# Substitutions in a nanobody against a CarD family regulator

The target is a CarD family transcriptional regulator from Eubacteriales.

Target sequence: MYQIGDNIAYPMQGAGTITDIQHSESGEETESYYILSLPFSKMNVMIPVSSSGKVGVRPVISKDEIMQVMKTLGEETQPMPSNWNRRFRENTEKLKTGDIYVVAGVVRDLVRSDRNKKLSTGENKLLNNAKQILESELVLAGGITLDEAETMVLDHI

Starting nanobody, numbered sequentially along the chain: EVKLVESGGGLVQPGGSLRLSCAASGFTISSYIMGWYRQTPGKQRDLVADIFDSGITLYGDSVKGRFTISRDNTKNTVYLQMNSLKPEDTAVYYCAAHDYGGSGAEYWGQGTQVTVSS

Structure prediction before any mutation:
Amino acid sequence: MYQIGDNIAYPMQGAGTITDIQHSESGEETESYYILSLPFSKMNVMIPVSSSGKVGVRPVISKDEIMQVMKTLGEETQPMPSNWNRRFRENTEKLKTGDIYVVAGVVRDLVRSDRNKKLSTGENKLLNNAKQILESELVLAGGITLDEAETMVLDHI
Amino acid sequence: EVKLVESGGGLVQPGGSLRLSCAASGFTISSYIMGWYRQTPGKQRDLVADIFDSGITLYGDSVKGRFTISRDNTKNTVYLQMNSLKPEDTAVYYCAAHDYGGSGAEYWGQGTQVTVSS
């Protein structure tokens, strides 16, 4: 159970701060929602409290874990399928895990692919989403700006 | 032989200041993430401050606003300016170097004691 002020990571959306817990009643059922404020967005995200664990909500990584993220960004590119549909599906599934080191690997591999040959529109959108997920978590874990997080990420790929 | 040698530790009264230095030899710090960590007996090693090769800094929550990390690549040295010292800052302070964008090397100094007591 998270509290107002807690920093959490939400798979596919990124990391943010819980600013409110709202309660809604429908018939005899009460639903509670975390209201998540994301660093890169002016819009809040609502997460049902009852399903937050099942959808993979977790605490933001520690400052020590930032160094492991930096290590992951510098590691060797992982092979990707040559088939576009399989590659896109695999990278999407990796982002769905919510594992920050897996996400860091997706960012690394797509950035390096983009440097070699321009990404398709779909891969570029996937890269931008992966970067948002990774950078938002670095912002909250490190107490740094989005620009600083992007500099750290791109300088270590 | 790679070495990180910390200096500048000692005994200081609450509210006082100290400046730690970490001299590196056997490698060039310019491409490394340099940092200061501290440990009290029976506790995990805590991040005090990191400074990236880009100049970006990270600080532990308990020291932010009081401590300043800096690097001088021409002297191959990293510094920690510690102001407004408190008894809870008492610890062994370690210098660290991380080469995550290259060799993956990780180096640690032997530590220097900082004691804040009246």

All structures and changes in binding described here come from computation, not experiment.

## 1. S54Q

S54Q in the binder's CDR2 sends computed binding sharply down. Serine only grazes target T151 and D155, and the glutamine variant cannot be placed reliably. The longer side chain may lack room there.

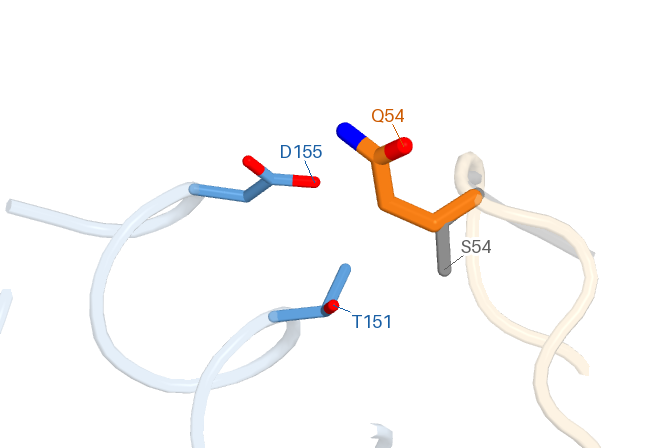
S54Q overlaid on the parent pose, with the old side chain gray, the new one orange, and target T151 and D155 blue. Throughout, dashed lines are the polar contacts of just the one model drawn; only those that persist from model to model count as bonds in the text.

## 2. F52S

With F52S in CDR2, computed binding goes down. Phenylalanine rests against target M70, M152 and H156, a largely nonpolar patch that a small, polar serine probably cannot cover. No dependable pose emerges.

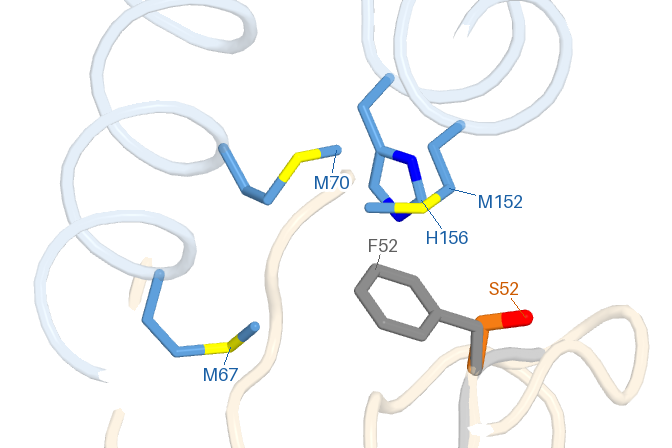
F52S overlaid on the parent pose, with target M67, M70, M152 and H156.

## 3. G101E

G101E in CDR3 takes computed binding far down. Glycine has no lasting target contact and the variant's placement is uncertain, so contacts do not explain the loss. The loop may need glycine's flexibility.

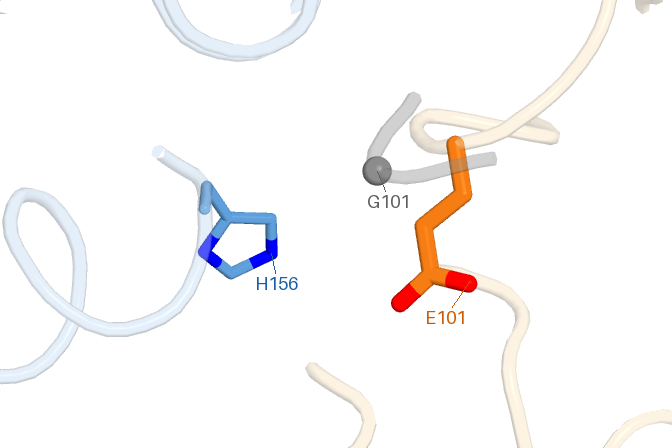
G101E with target H156.

## 4. L58I

Computed binding goes up with L58I in CDR2. Leucine lies against target I66 and G142; isoleucine keeps both and adds target K63. Branching nearer the backbone apparently fits better while preserving hydrophobicity. L58I enters the parent sequence, the best design so far.

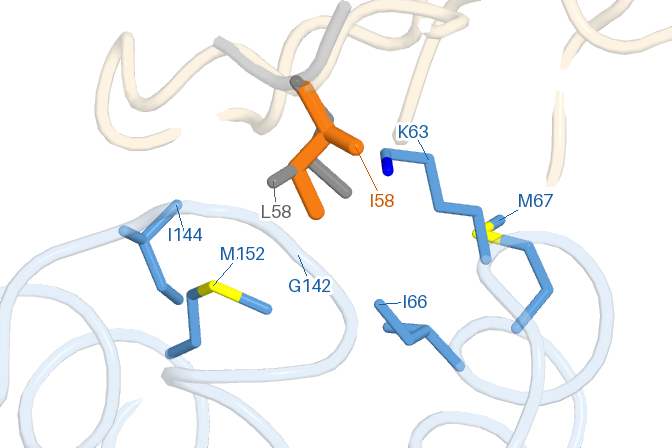
L58I with target residues including K63, I66 and G142.

## 5. F52Y, S54G and H98R

Combining F52Y and S54G in CDR2 with H98R in CDR3 drives computed binding steeply down. In the parent, F52 covers target M70, M152 and H156, S54 brushes target T151 and D155, and H98 meets target M67. The variant has no reliable pose. A new hydroxyl or charge may suit these methionines poorly, but the trial isolates no cause.

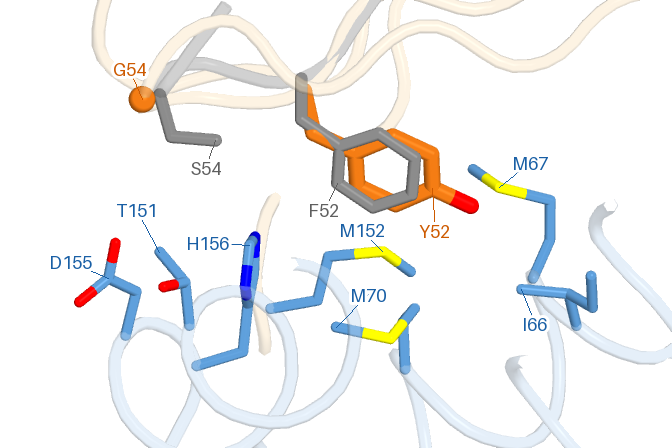
F52Y and S54G overlaid on the parent pose, with target residues including M70, T151, M152, D155 and H156.

## 6. E106D

E106D shortens a CDR3 side chain, and computed binding goes up. Glutamate has no stable partner on the target, whereas aspartate forms a salt bridge with target K71. The shorter side chain probably positions the same negative charge better. The parent sequence now carries L58I and E106D.

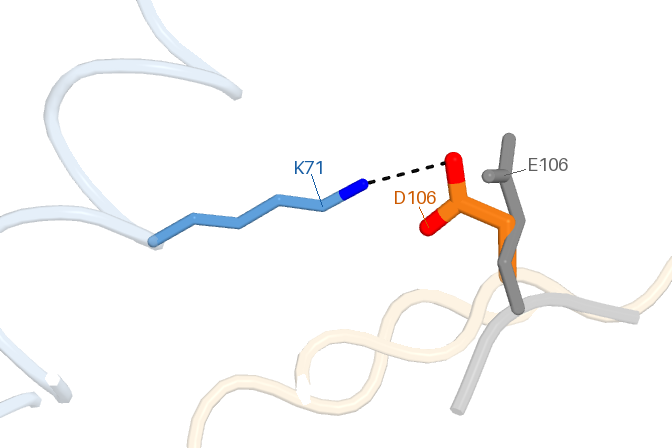
E106D with target K71.

## 7. I56S

After I56S in CDR2, computed binding goes a long way down. Isoleucine nestles against target E148, T151 and M152. Serine offers much less nonpolar surface, which may explain why no convincing pose is found.

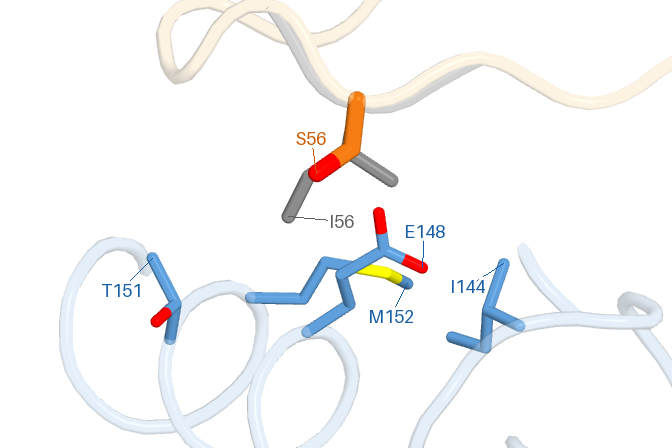
I56S overlaid on the parent pose, with target I144, E148, T151 and M152.

## 8. I56V

I56V, at the same position, brings computed binding down, though less than serine does. Valine retains target E148 and M152 but loses T151. Hydrophobicity alone seems insufficient: the reach of isoleucine's extra carbon probably matters too.

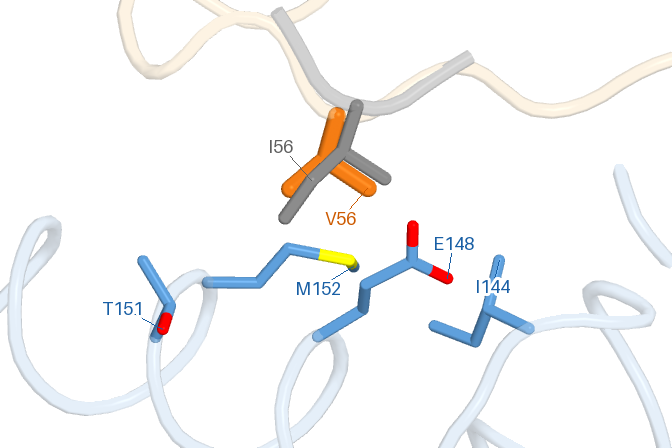
I56V with target I144, E148, T151 and M152.

## 9. I58Q

Computed binding goes sharply down with I58Q in CDR2. Isoleucine's contacts with target K63, I66 and G142 give way to an uncertain pose. Burying a polar amide in this packing site is probably costly.

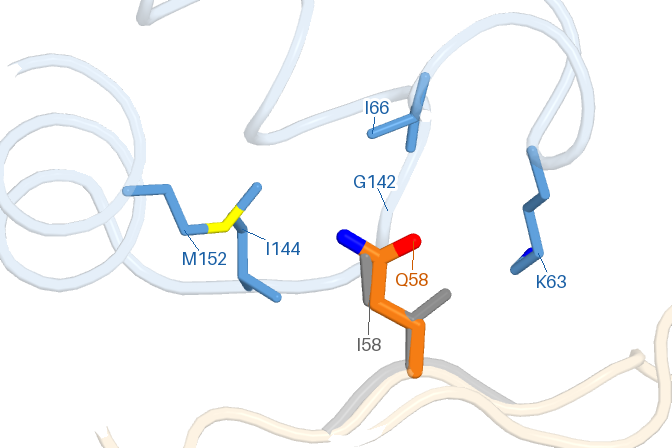
I58Q overlaid on the parent pose, with target residues including K63, I66 and G142.

## 10. I56L, G102S and D106P

This trial joins I56L in CDR2 with G102S and D106P in CDR3, and computed binding goes far down. In the parent, I56 contacts target E148, T151 and M152, G102 skims target G74, and D106 pairs with target K71. Leucine branches differently, serine restricts the backbone, and proline cannot form a salt bridge. The variant's pose is unresolved, and these effects cannot be separated.

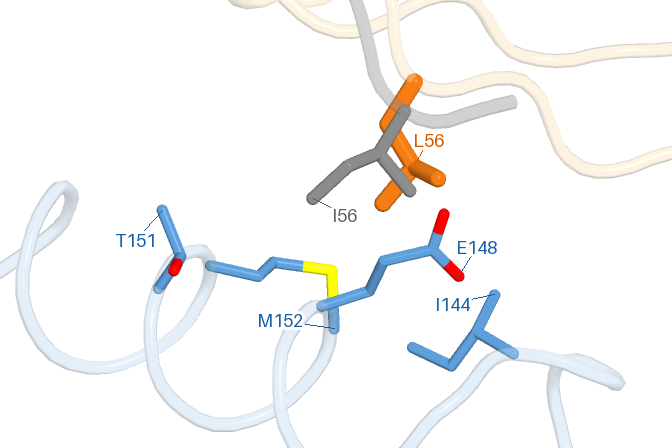
I56L with target I144, E148, T151 and M152.

## 11. D50E, I56T and T57Y

Together, the CDR2 substitutions D50E, I56T and T57Y push computed binding steeply down. Beforehand, D50 meets target M67, I56 sits against target E148, T151 and M152, and T57 lightly touches target I144. Afterward, no pose is trustworthy. Added bulk at 50 or 57, or polarity at 56, could contribute.

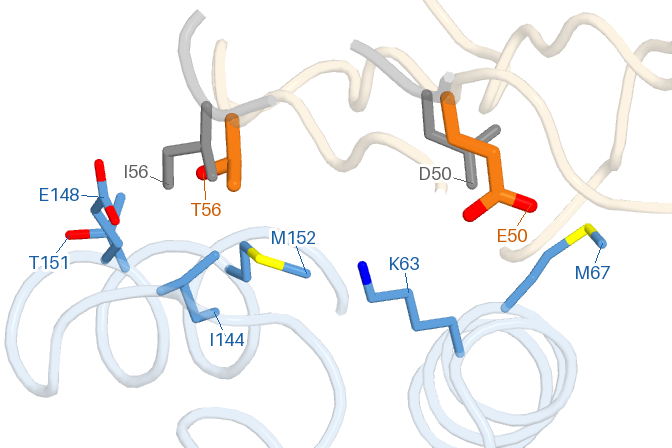
I56T and D50E with target residues including M67, E148, T151 and M152.

## 12. Y59F, H98D and G102R

With Y59F in CDR2 plus H98D and G102R in CDR3, computed binding goes down heavily. The parent's H98 leans on target M67, while Y59 and G102 just reach target K63 and G74, respectively. A charge beside methionine may be unfavorable, but the variant cannot be positioned with confidence, and any of the three could be responsible.

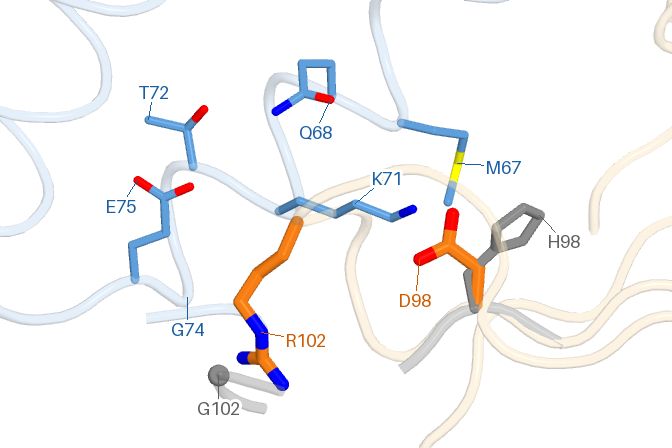
H98D and G102R overlaid on the parent pose, with target residues including M67, K71 and G74.

## 13. F52W

F52W in CDR2 sends computed binding far down. Tryptophan keeps target M70, M152 and H156 and adds I66 and M67, while binder K64 gains a hydrogen bond to the target's G143 backbone. However, binder I33 loses target M70, binder I58 loses target I66, and binder D106 loses its salt bridge with target K71. The larger ring appears to gain contacts at the expense of the surrounding interface.

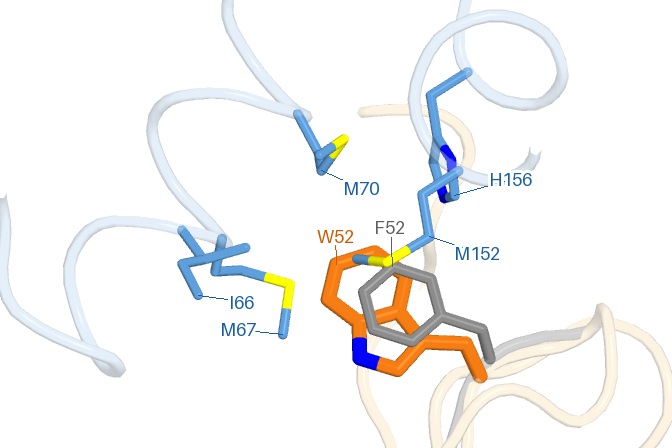
F52W with target I66, M67, M70, M152 and H156.

## 14. S54G

Computed binding goes sharply down with S54G alone in CDR2. Serine's marginal contacts with target T151 and D155 disappear, which hardly explains so large a loss. Since glutamine also fares badly, the loop may need a residue that is small yet less flexible than glycine.

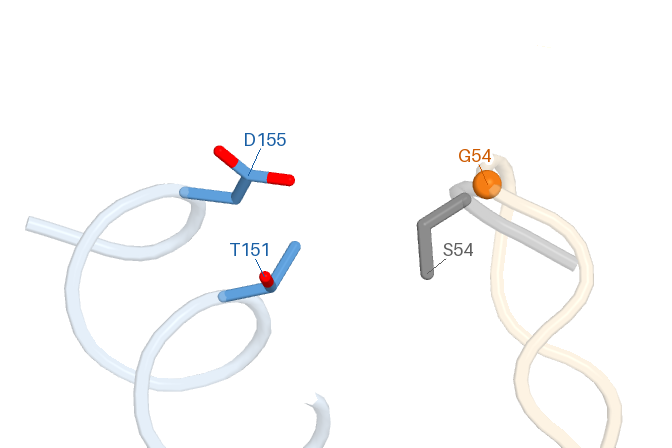
S54G with target T151 and D155.

## 15. D53N, Y100M and D106P

When D53N in CDR2 accompanies Y100M and D106P in CDR3, computed binding goes up. The parent's Y100 lies against target H156, whereas M100 settles on target M70 and K71. N53 loses aspartate's faint contact with target H156, and P106 gives up the salt bridge to target K71. Binder K64 gains a hydrogen bond to the target's G143 backbone.

Flexible methionine may fit the helical surface better, and proline may stiffen the loop, but no substitution can be credited alone. D106P also appears in trial 10, and the K64 bond in trial 13, so neither guarantees a gain. All three substitutions join the parent sequence.

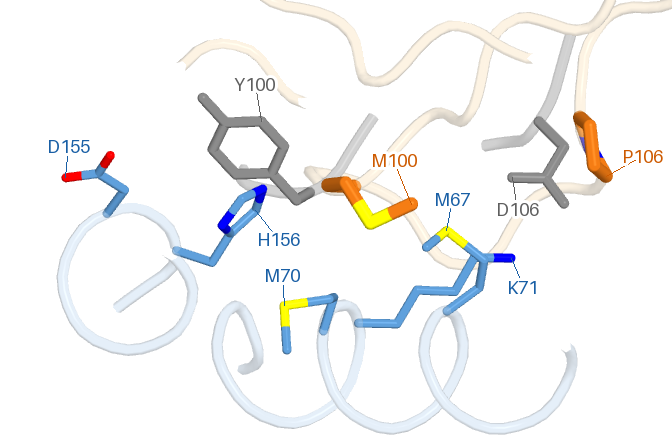
Y100M and D106P with target M67, M70, K71, D155 and H156.

## What the predictions favor

The best design carries D53N, L58I, Y100M and P106 in place of the original E106. Its computed binding is far above that of the start, and its interface is modelled with moderate confidence.

Final sequence: EVKLVESGGGLVQPGGSLRLSCAASGFTISSYIMGWYRQTPGKQRDLVADIFNSGITIYGDSVKGRFTISRDNTKNTVYLQMNSLKPEDTAVYYCAAHDMGGSGAPYWGQGTQVTVSS

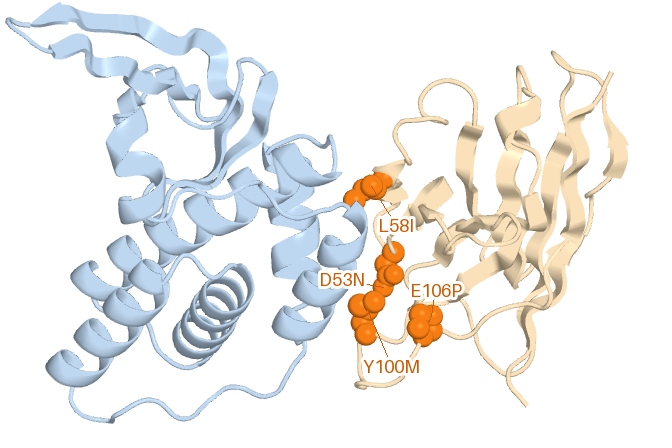
The final complex, with the target pale blue, the binder pale orange, and side chains that differ from the start as orange spheres.

The predictions favor closely fitted hydrophobic side chains against the target's helices. In CDR2, that means phenylalanine at 52 on target M67, M70, M152 and H156, isoleucine at 56 on target E148, T151 and M152, and isoleucine at 58 on target K63, I66 and G142. Binder I33, L47, H98 and M100 extend this packing. Around it, binder D61 forms a salt bridge with target K63, binder K64 hydrogen-bonds to target G143, and the binder's G104 backbone hydrogen-bonds to target K71.

The predictions also favor keeping binder S54 and G101, despite their sparse contacts. They disfavor a small polar residue or a larger ring at 52, shorter side chains at 56, and a polar amide at 58.